# Designing a minibinder against an ester cyclase

The target is an ester cyclase from Actinomycetes.

Target sequence: MNTTAPALTSAAWVEEFFRHVDAHDFEWVEAALTPDCVIDASGFKETGAEVVVLWMAGFFAAFPDLRHRPYRVISGTDEVAALVQVTGTHTEDLGFPDGAFLPPTGASMDVELAEFWRFEGDRVAEYKVIYDQAGFLAQLGVGV

Starting binder sequence: MSKKEKYRIAKRLLKKYENGESEEIETEKHIYKVEKDSIIIYNKITGEIQIIKNPPPPAILVILYNVLSKE

Predicted complex (target, then binder):
């Protein structure tokens, strides 16, 4: 058997995705998405691969050491889902969709996400992220 | 400019910066200069100068896209 690449809806694919994301390889990330990819990140709802990249870049701008650790990957026919542990240190401005921002707090965050990828062909057409926003902000000293 | 064109320009300038190359792009409201260790944004309307030194690539991409969105 000479199959060497992981299936697109697999734990190996999820690990590859976050390896590129954490390396800030946004060209690879953009190419992994359909041009009209839909993102839904706990109420941030937009369309476009470039918007997904800009959304990710915003978090890495605020948390330059941000790292993803996926686990408990569940595979479907055209979908994959994962629990993801995310860590980082808040050292730069964190922007929000309404134009507000949170100045650096110096706080460390350790947040669990649920993430879902739905594929059309070999590209992600729908990217969904769910996380506890109140808990995230509390770790940064907001709402405490 | 459309959102996609603004994004392409921001990516072009970031890539030039990452490669240590120089470039200057002039728009109606701004002049963007890529230098070896910095990106310089001059607002032709207000005279303000923003200098971005040695920030990580994600910050550069976001900052450039945001300024281009105000053109």
């Amino acid at each position: 058997m000479n199959t060497t690449a992981p299936a697109l809806t697999s734990a190996a694919w999820v690990e590859e995705f976050f390896r590129h994301v954490d390396a800030h390889d946004f060209e690879w990330v953009e190419a992994a998405l359909t041009p009209d990819c839909v993102i839904d990140a706990s109420g941030f709802k937009e369309t476009g691969a470039e918007v997904v990249v800009l959304w990710m870049a915003g978090f890495f701008a605020a948390f330059p050491d941000l790292r993803h650790r996926p686990y408990r990957v569940i595979s479907g026919t055209d979908e994959v889902a994962a629990l993801v542990q995310v860590t980082g240190t808040h050292t730069e401005d964190l922007g929000f969709p309404d134009g507000a921002f949170l100045p650096p707090t110096g706080a460390s965050m350790d947040v669990e996400l649920a993430e879902f990828w739905r594929f059309e062909g070999d590209r992600v057409a729908e990217y969904k992220v769910i996380y506890d926003q109140a808990g995230f902000l509390a770790q940064l000293g907001v709402g405490v | 400019m459309s959102k996609k064109e603004k994004y392409r320009i921001a990516k072009r300038l970031l890539k030039k910066y990452e490669n240590g190359e120089s470039e200057e792009i002039e728009t109606e409201k701004h002049i963007y200069k890529v230098e070896k260790d910095s990106i310089i944004i001059y607002n032709k309307i207000t005279g303000e100068i923003q200098i971005i030194k040695n920030p990580p690539p994600p910050a550069i991409l976001v900052i450039l896209y945001n300024v281009l969105s105000k053109e």

All structures and effects on binding described here are computed predictions, not laboratory measurements.

## 1. L61Q and Y65V

What happens when the binder's second helix takes L61Q and Y65V together?

Result: The pair is expected to reduce affinity sharply relative to the starting design, which remains the baseline. Originally, binder Leu61 grazes target Phe26, Val53, Leu54 and Ala57, while binder Tyr65 rests against Leu54. The candidate has no reliable placement on the target. Added polarity or the lost ring could be responsible.

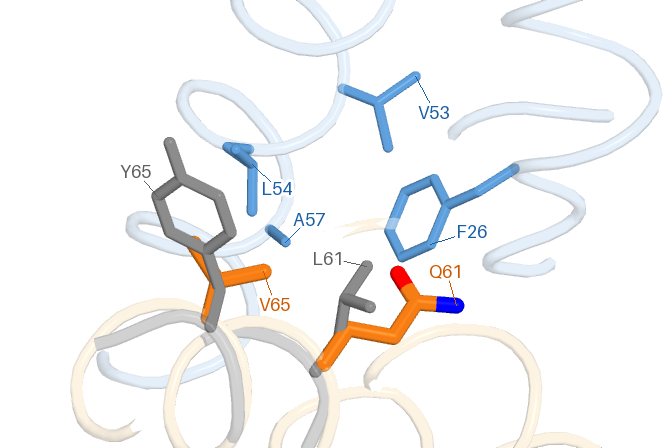
L61Q and Y65V are overlaid on the baseline pose near target Phe26, Val53, Leu54 and Ala57, with old side chains gray, new ones orange and target residues blue. Throughout, dashed lines are the polar contacts of just the one model drawn; a bond that most other predictions lack is treated as absent in the text.

## 2. P58R

How does a long, charged side chain fare in P58R?

Result: The predicted effect is strongly negative. Binder Pro58, in the second helix, nestles against target His24, Phe26, Ala57, Phe60 and Ala61. With arginine, the docking becomes uncertain, suggesting that this largely nonpolar patch prefers proline's compact ring.

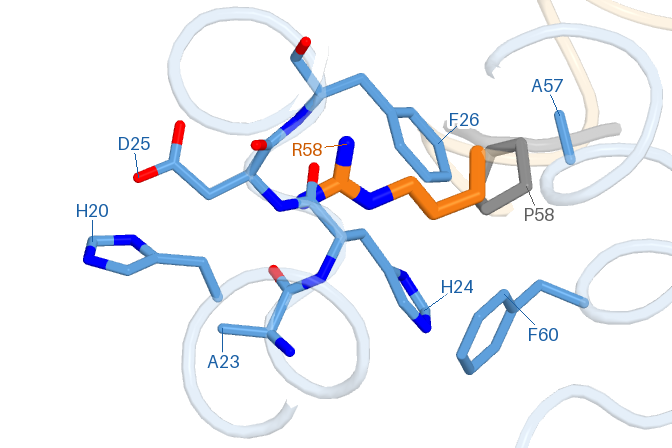
P58R is overlaid on the baseline pose near target His24, Phe26, Ala57 and Phe60.

## 3. K15R and Y65L

What follows from one mutation in each binder helix, K15R and Y65L?

Result: This candidate is expected to reduce affinity greatly. In the baseline, binder Lys15 only brushes target Glu27, and binder Tyr65 covers target Leu54. No dependable complex emerges after the change. Since K15R preserves charge, the missing aromatic ring is a plausible cause, but neither mutation is tested alone.

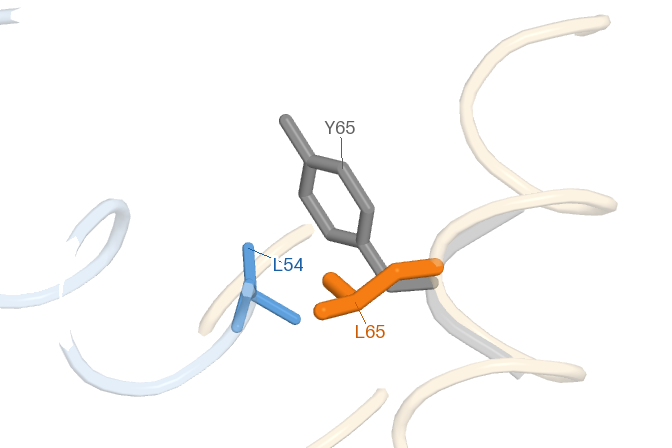
Y65L is superimposed on the baseline pose beside target Leu54.

## 4. L61V

What does shortening a hydrophobic side chain through L61V do?

Result: The predicted effect is large and negative. Binder Leu61 makes only glancing contact with target Phe26, Val53, Leu54 and Ala57, yet valine leaves the binder without a convincing position. Leucine's shape may matter more than those light contacts suggest.

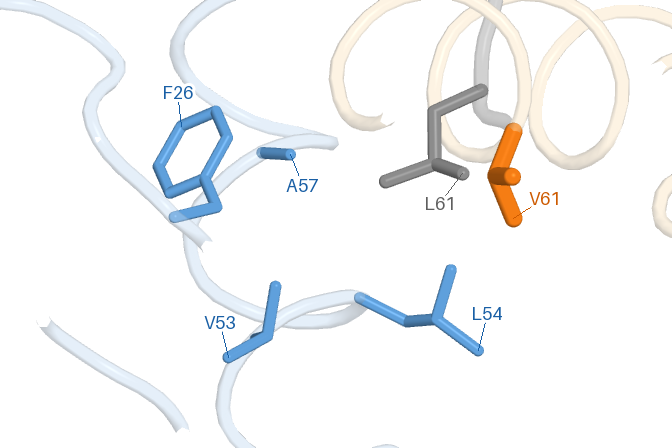
L61V is shown with target Phe26, Val53, Leu54 and Ala57.

## 5. P58I

How does P58I, an exchange between nonpolar residues, compare with the baseline?

Result: It is expected to reduce affinity substantially. The fit of binder Pro58 against the patch around target Phe26 and Phe60 gives way to an uncertain arrangement. Hydrophobicity alone appears insufficient, and proline's restraint on the backbone may also count.

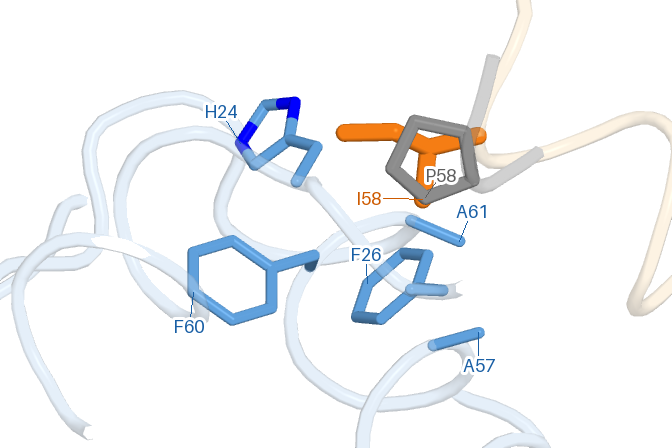
P58I appears among target His24, Phe26, Ala57, Phe60 and Ala61.

## 6. L61I and V62E

What if two neighbors in the second helix change through L61I and V62E?

Result: The prediction is strongly negative. Before the change, binder Val62 sits against target Ala57, which binder Leu61 also skims. Afterward, the interface is unresolved. A charge facing a methyl group could be costly, as could altered branching at position 61, and this candidate cannot separate them.

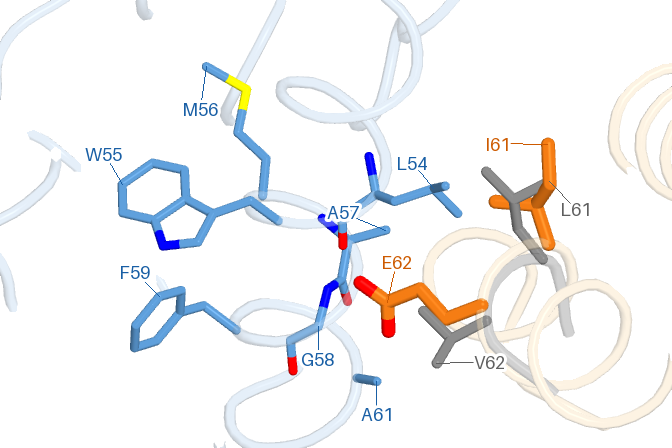
L61I and V62E are laid onto the baseline pose near target Leu54, Ala57, Gly58 and Ala61.

## 7. P58L

What does leucine bring in P58L?

Result: This mutation is expected to reduce affinity steeply. Binder Pro58 has a defined seat by target His24, Phe26 and Phe60, whereas the leucine candidate cannot be placed reliably. Like arginine and isoleucine, leucine is larger and lacks the backbone ring, which may explain their shared outcome.

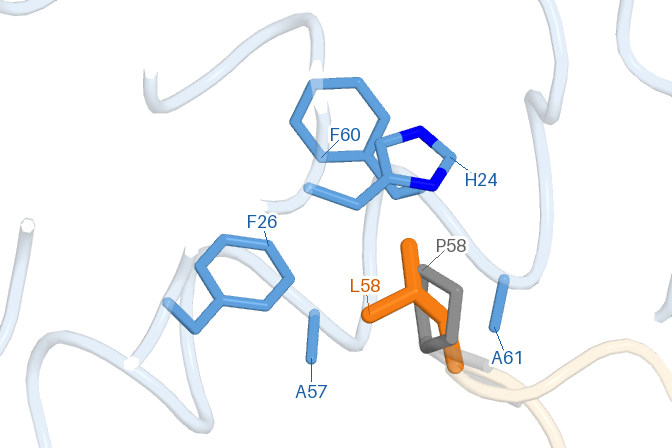
P58L is drawn with target His24, Phe26, Ala57, Phe60 and Ala61.

## 8. V62H

How does the binder respond to V62H alone?

Result: The predicted effect is negative, though less severe than for the preceding candidates. Binder Val62 meets target Ala57 in the baseline, while histidine yields no trustworthy docking. A larger, polar ring probably suits this small nonpolar contact less well.

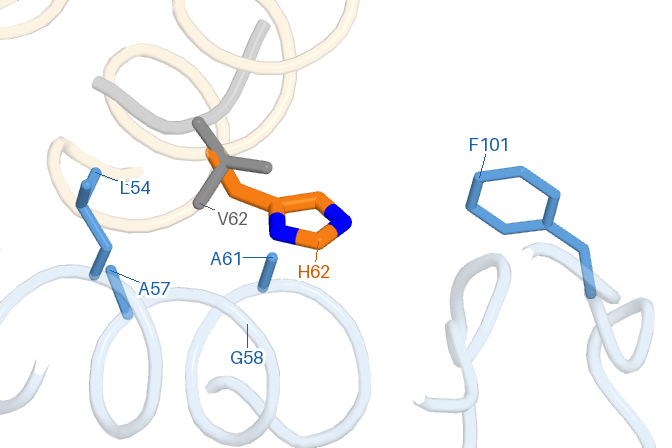
V62H is shown near target Leu54, Ala57, Gly58, Ala61 and Phe101.

## 9. L61F

What comes of introducing an aromatic ring with L61F?

Result: It is expected to reduce affinity greatly. The light contacts of binder Leu61 around target Phe26 and Leu54 give way to an ill-defined complex. With both smaller valine and larger phenylalanine disfavored, this position seems to need a particular shape.

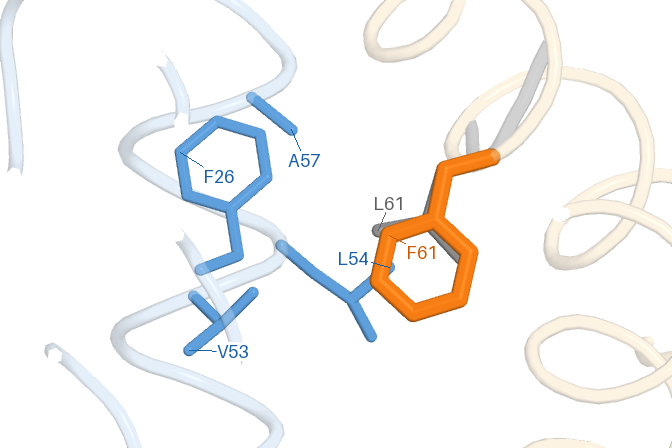
L61F is overlaid on the baseline pose beside target Phe26, Val53, Leu54 and Ala57.

## 10. K3R and K4L

What happens when K3R and K4L alter the start of the first helix?

Result: The pair is expected to enhance affinity and becomes the baseline. Binder Lys3 has no consistent partner, but Arg3 forms salt bridges with target Glu46 and Glu50, hydrogen-bonds to the backbone of target Thr47 and leans on Val51. Binder position 4 trades its salt bridge with Glu50 for leucine packing against the same residue. Arginine's broad, charged tip can engage several oxygens at once, which plausibly suits this acidic patch, although the gain belongs to both mutations together.

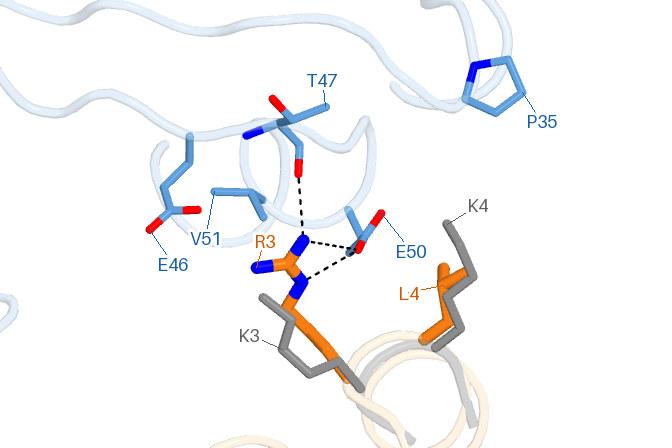
K3R and K4L appear with target Glu46, Thr47, Glu50 and Val51.

## 11. L61I

How does L61I fare by itself on the updated baseline?

Result: Its predicted effect is strongly negative. Binder Leu61 now lies against target Phe26, and swapping in its isomer makes the placement unreliable. Size and hydrophobicity are nearly unchanged, so branching next to the backbone may disturb the fit or the helix.

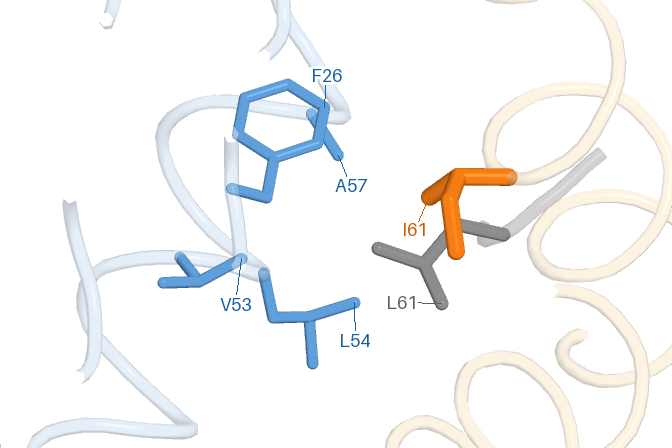
L61I is drawn beside target Phe26, Val53, Leu54 and Ala57.

## 12. L4Y and K15E

What do L4Y and K15E do in the first helix?

Result: Together they are expected to reduce affinity sharply. In this baseline, binder Leu4 rests on target Glu50, and binder Lys15 forms a salt bridge with target Glu27. The candidate has no well-supported docking. Reversing the charge likely repels Glu27, though tyrosine's bulk may contribute.

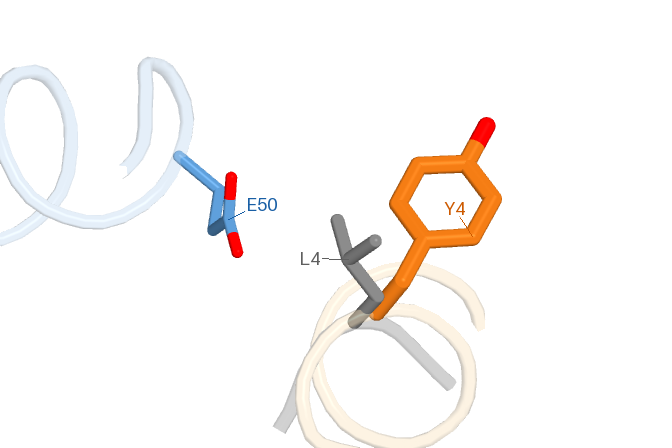
L4Y is shown next to target Glu50.

## 13. P58K

What is the effect of a flexible lysine in P58K?

Result: The prediction is heavily negative. Binder Pro58 contacts target His24, Phe26, Ala57 and Phe60 here, while lysine leaves the complex in doubt. This again points to a preference for a compact, rigid residue.

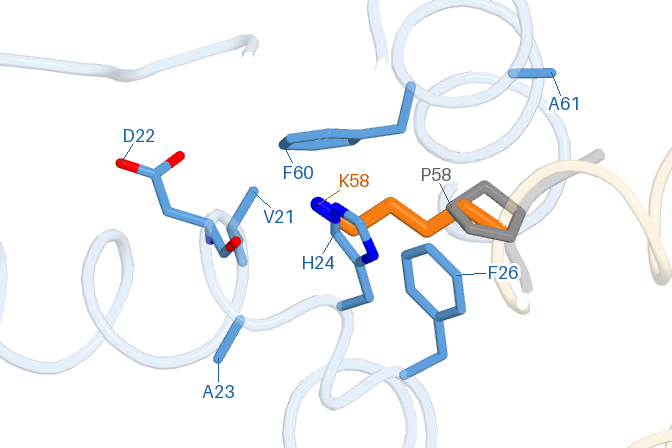
P58K is superimposed on the baseline pose near target His24, Phe26, Phe60 and Ala61.

## 14. K11R

What changes when K11R swaps one positive side chain for another?

Result: The mutation is expected to enhance affinity and is carried forward. Binder Lys11, in the first helix, forms a salt bridge with target Glu30. Arg11 keeps that bridge and also lies against target Phe26. Arginine often packs well on aromatic rings, so this added contact may explain the gain.

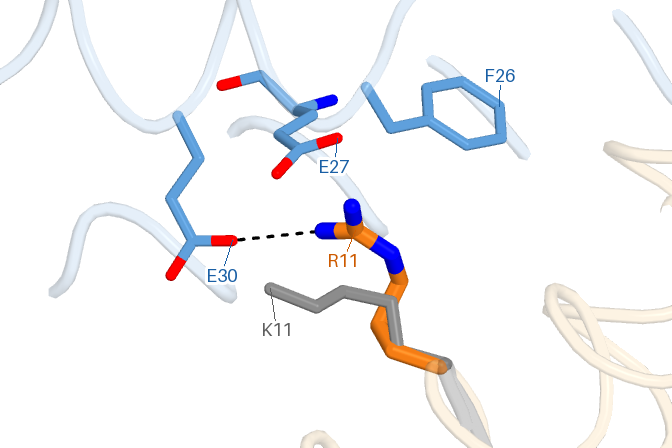
K11R appears with target Phe26, Glu27 and Glu30.

## 15. V62M and Y65W

How do the larger side chains of V62M and Y65W fare?

Result: The predicted effect is large and negative. Binder Val62 and Tyr65 rest on target Ala57 and Leu54, respectively, but their replacements give no credible bound arrangement. Crowding is possible, although neither mutation can be singled out.

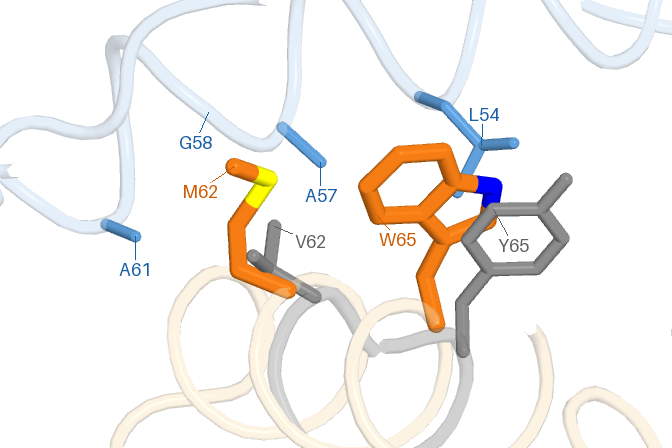
V62M and Y65W are overlaid on the baseline pose near target Leu54, Ala57, Gly58 and Ala61.

## 16. P56N

What does P56N do in the loop before the second helix?

Result: The predicted effect is positive, and the mutation joins the baseline. Binder Pro56 has no lasting contact with the target. Asn56 hydrogen-bonds to the backbone of target Phe60 and Ala61 and sits against target Pro64. A small amide seems well suited to the backbone groups bordering this nonpolar patch.

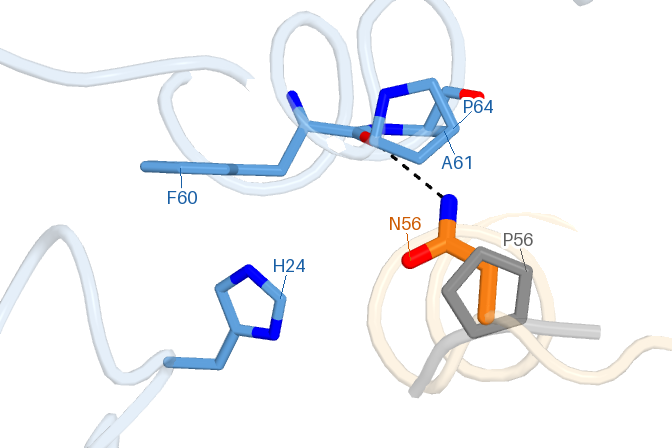
P56N is shown with target His24, Phe60, Ala61 and Pro64.

## 17. A59L

What follows when A59L lengthens a side chain in the second helix?

Result: Predicted affinity is essentially unchanged, so the baseline keeps alanine. Binder Ala59 touches target Ala61, and Leu59 retains that contact while also reaching target Glu92. A nonpolar group may gain little from meeting a charged residue.

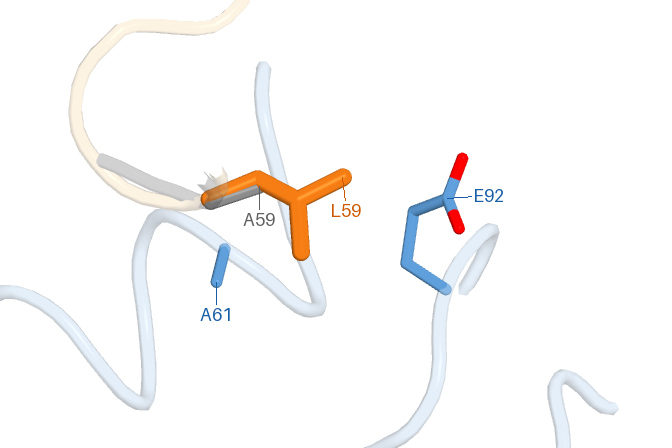
A59L is drawn beside target Ala61 and Glu92.

## 18. P58I

How does P58I behave now that binder Asn56 is nearby?

Result: It is again expected to reduce affinity greatly. This time binder Ile58 keeps proline's contacts with target His24, Phe26, Ala57 and Phe60 and adds Ala61, but binder Leu61 loses its packing against Phe26. Isoleucine may fit locally at its neighbor's expense.

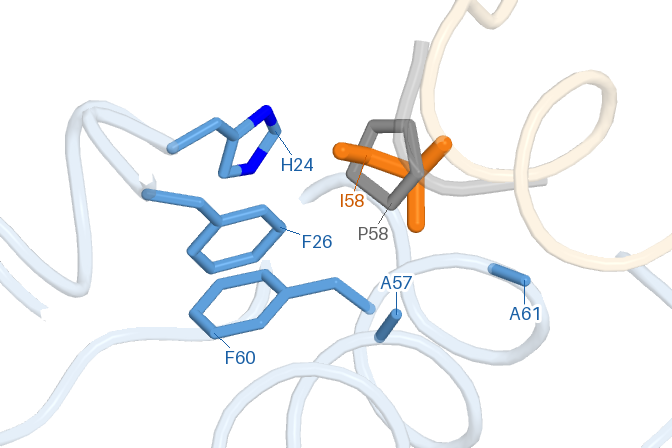
P58I appears with target His24, Phe26, Ala57, Phe60 and Ala61.

## The resulting design

The best design is candidate 16, which carries K3R, K4L, K11R and P56N. Together these mutations are expected to enhance affinity greatly over the start, and the interface is predicted with confidence.

Final binder sequence: MSRLEKYRIARRLLKKYENGESEEIETEKHIYKVEKDSIIIYNKITGEIQIIKNPNPPAILVILYNVLSKE

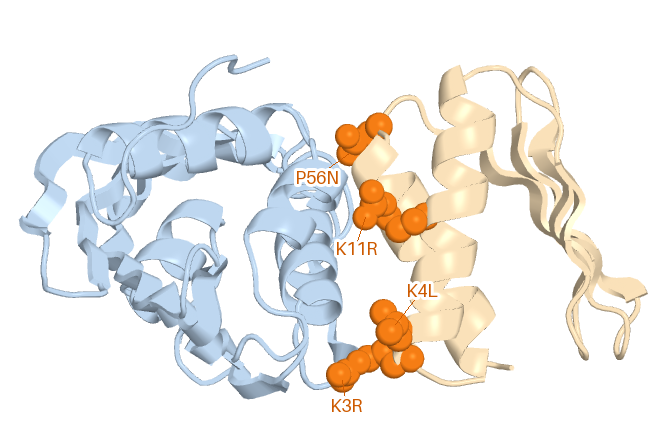
The whole final complex shows the target in pale blue and the binder in pale orange, with side chains that differ from the start as orange spheres.

## What this target wants from a binder

Along the binder's first helix, the predictions favor positive side chains facing the target's glutamates: Arg3 for Glu46 and Glu50, Arg11 for Glu30, and Lys15 for Glu27. Binder Leu4 adds packing against Glu50. Binder Tyr7, never mutated, hydrogen-bonds to target Glu30 and lies against Glu30, Glu50, Val53 and Leu54.

On the second helix, they favor closely fitted, largely nonpolar residues: Pro58 against the patch around target Phe26 and Phe60, Leu61 against Phe26, Val62 against Ala57, and Tyr65 against Leu54. The evidence for Tyr65 is less direct, because it changes only alongside other residues. Binder position 59 accepts alanine or leucine, and loop position 56 favors an asparagine that reaches the target's backbone.

The predictions argue most clearly against replacing binder Pro58 or Leu61, even with other hydrophobic residues. They also disfavor histidine at position 62 and, more tentatively, a negative charge at 15 or 62 and extra bulk at 4, 62 or 65.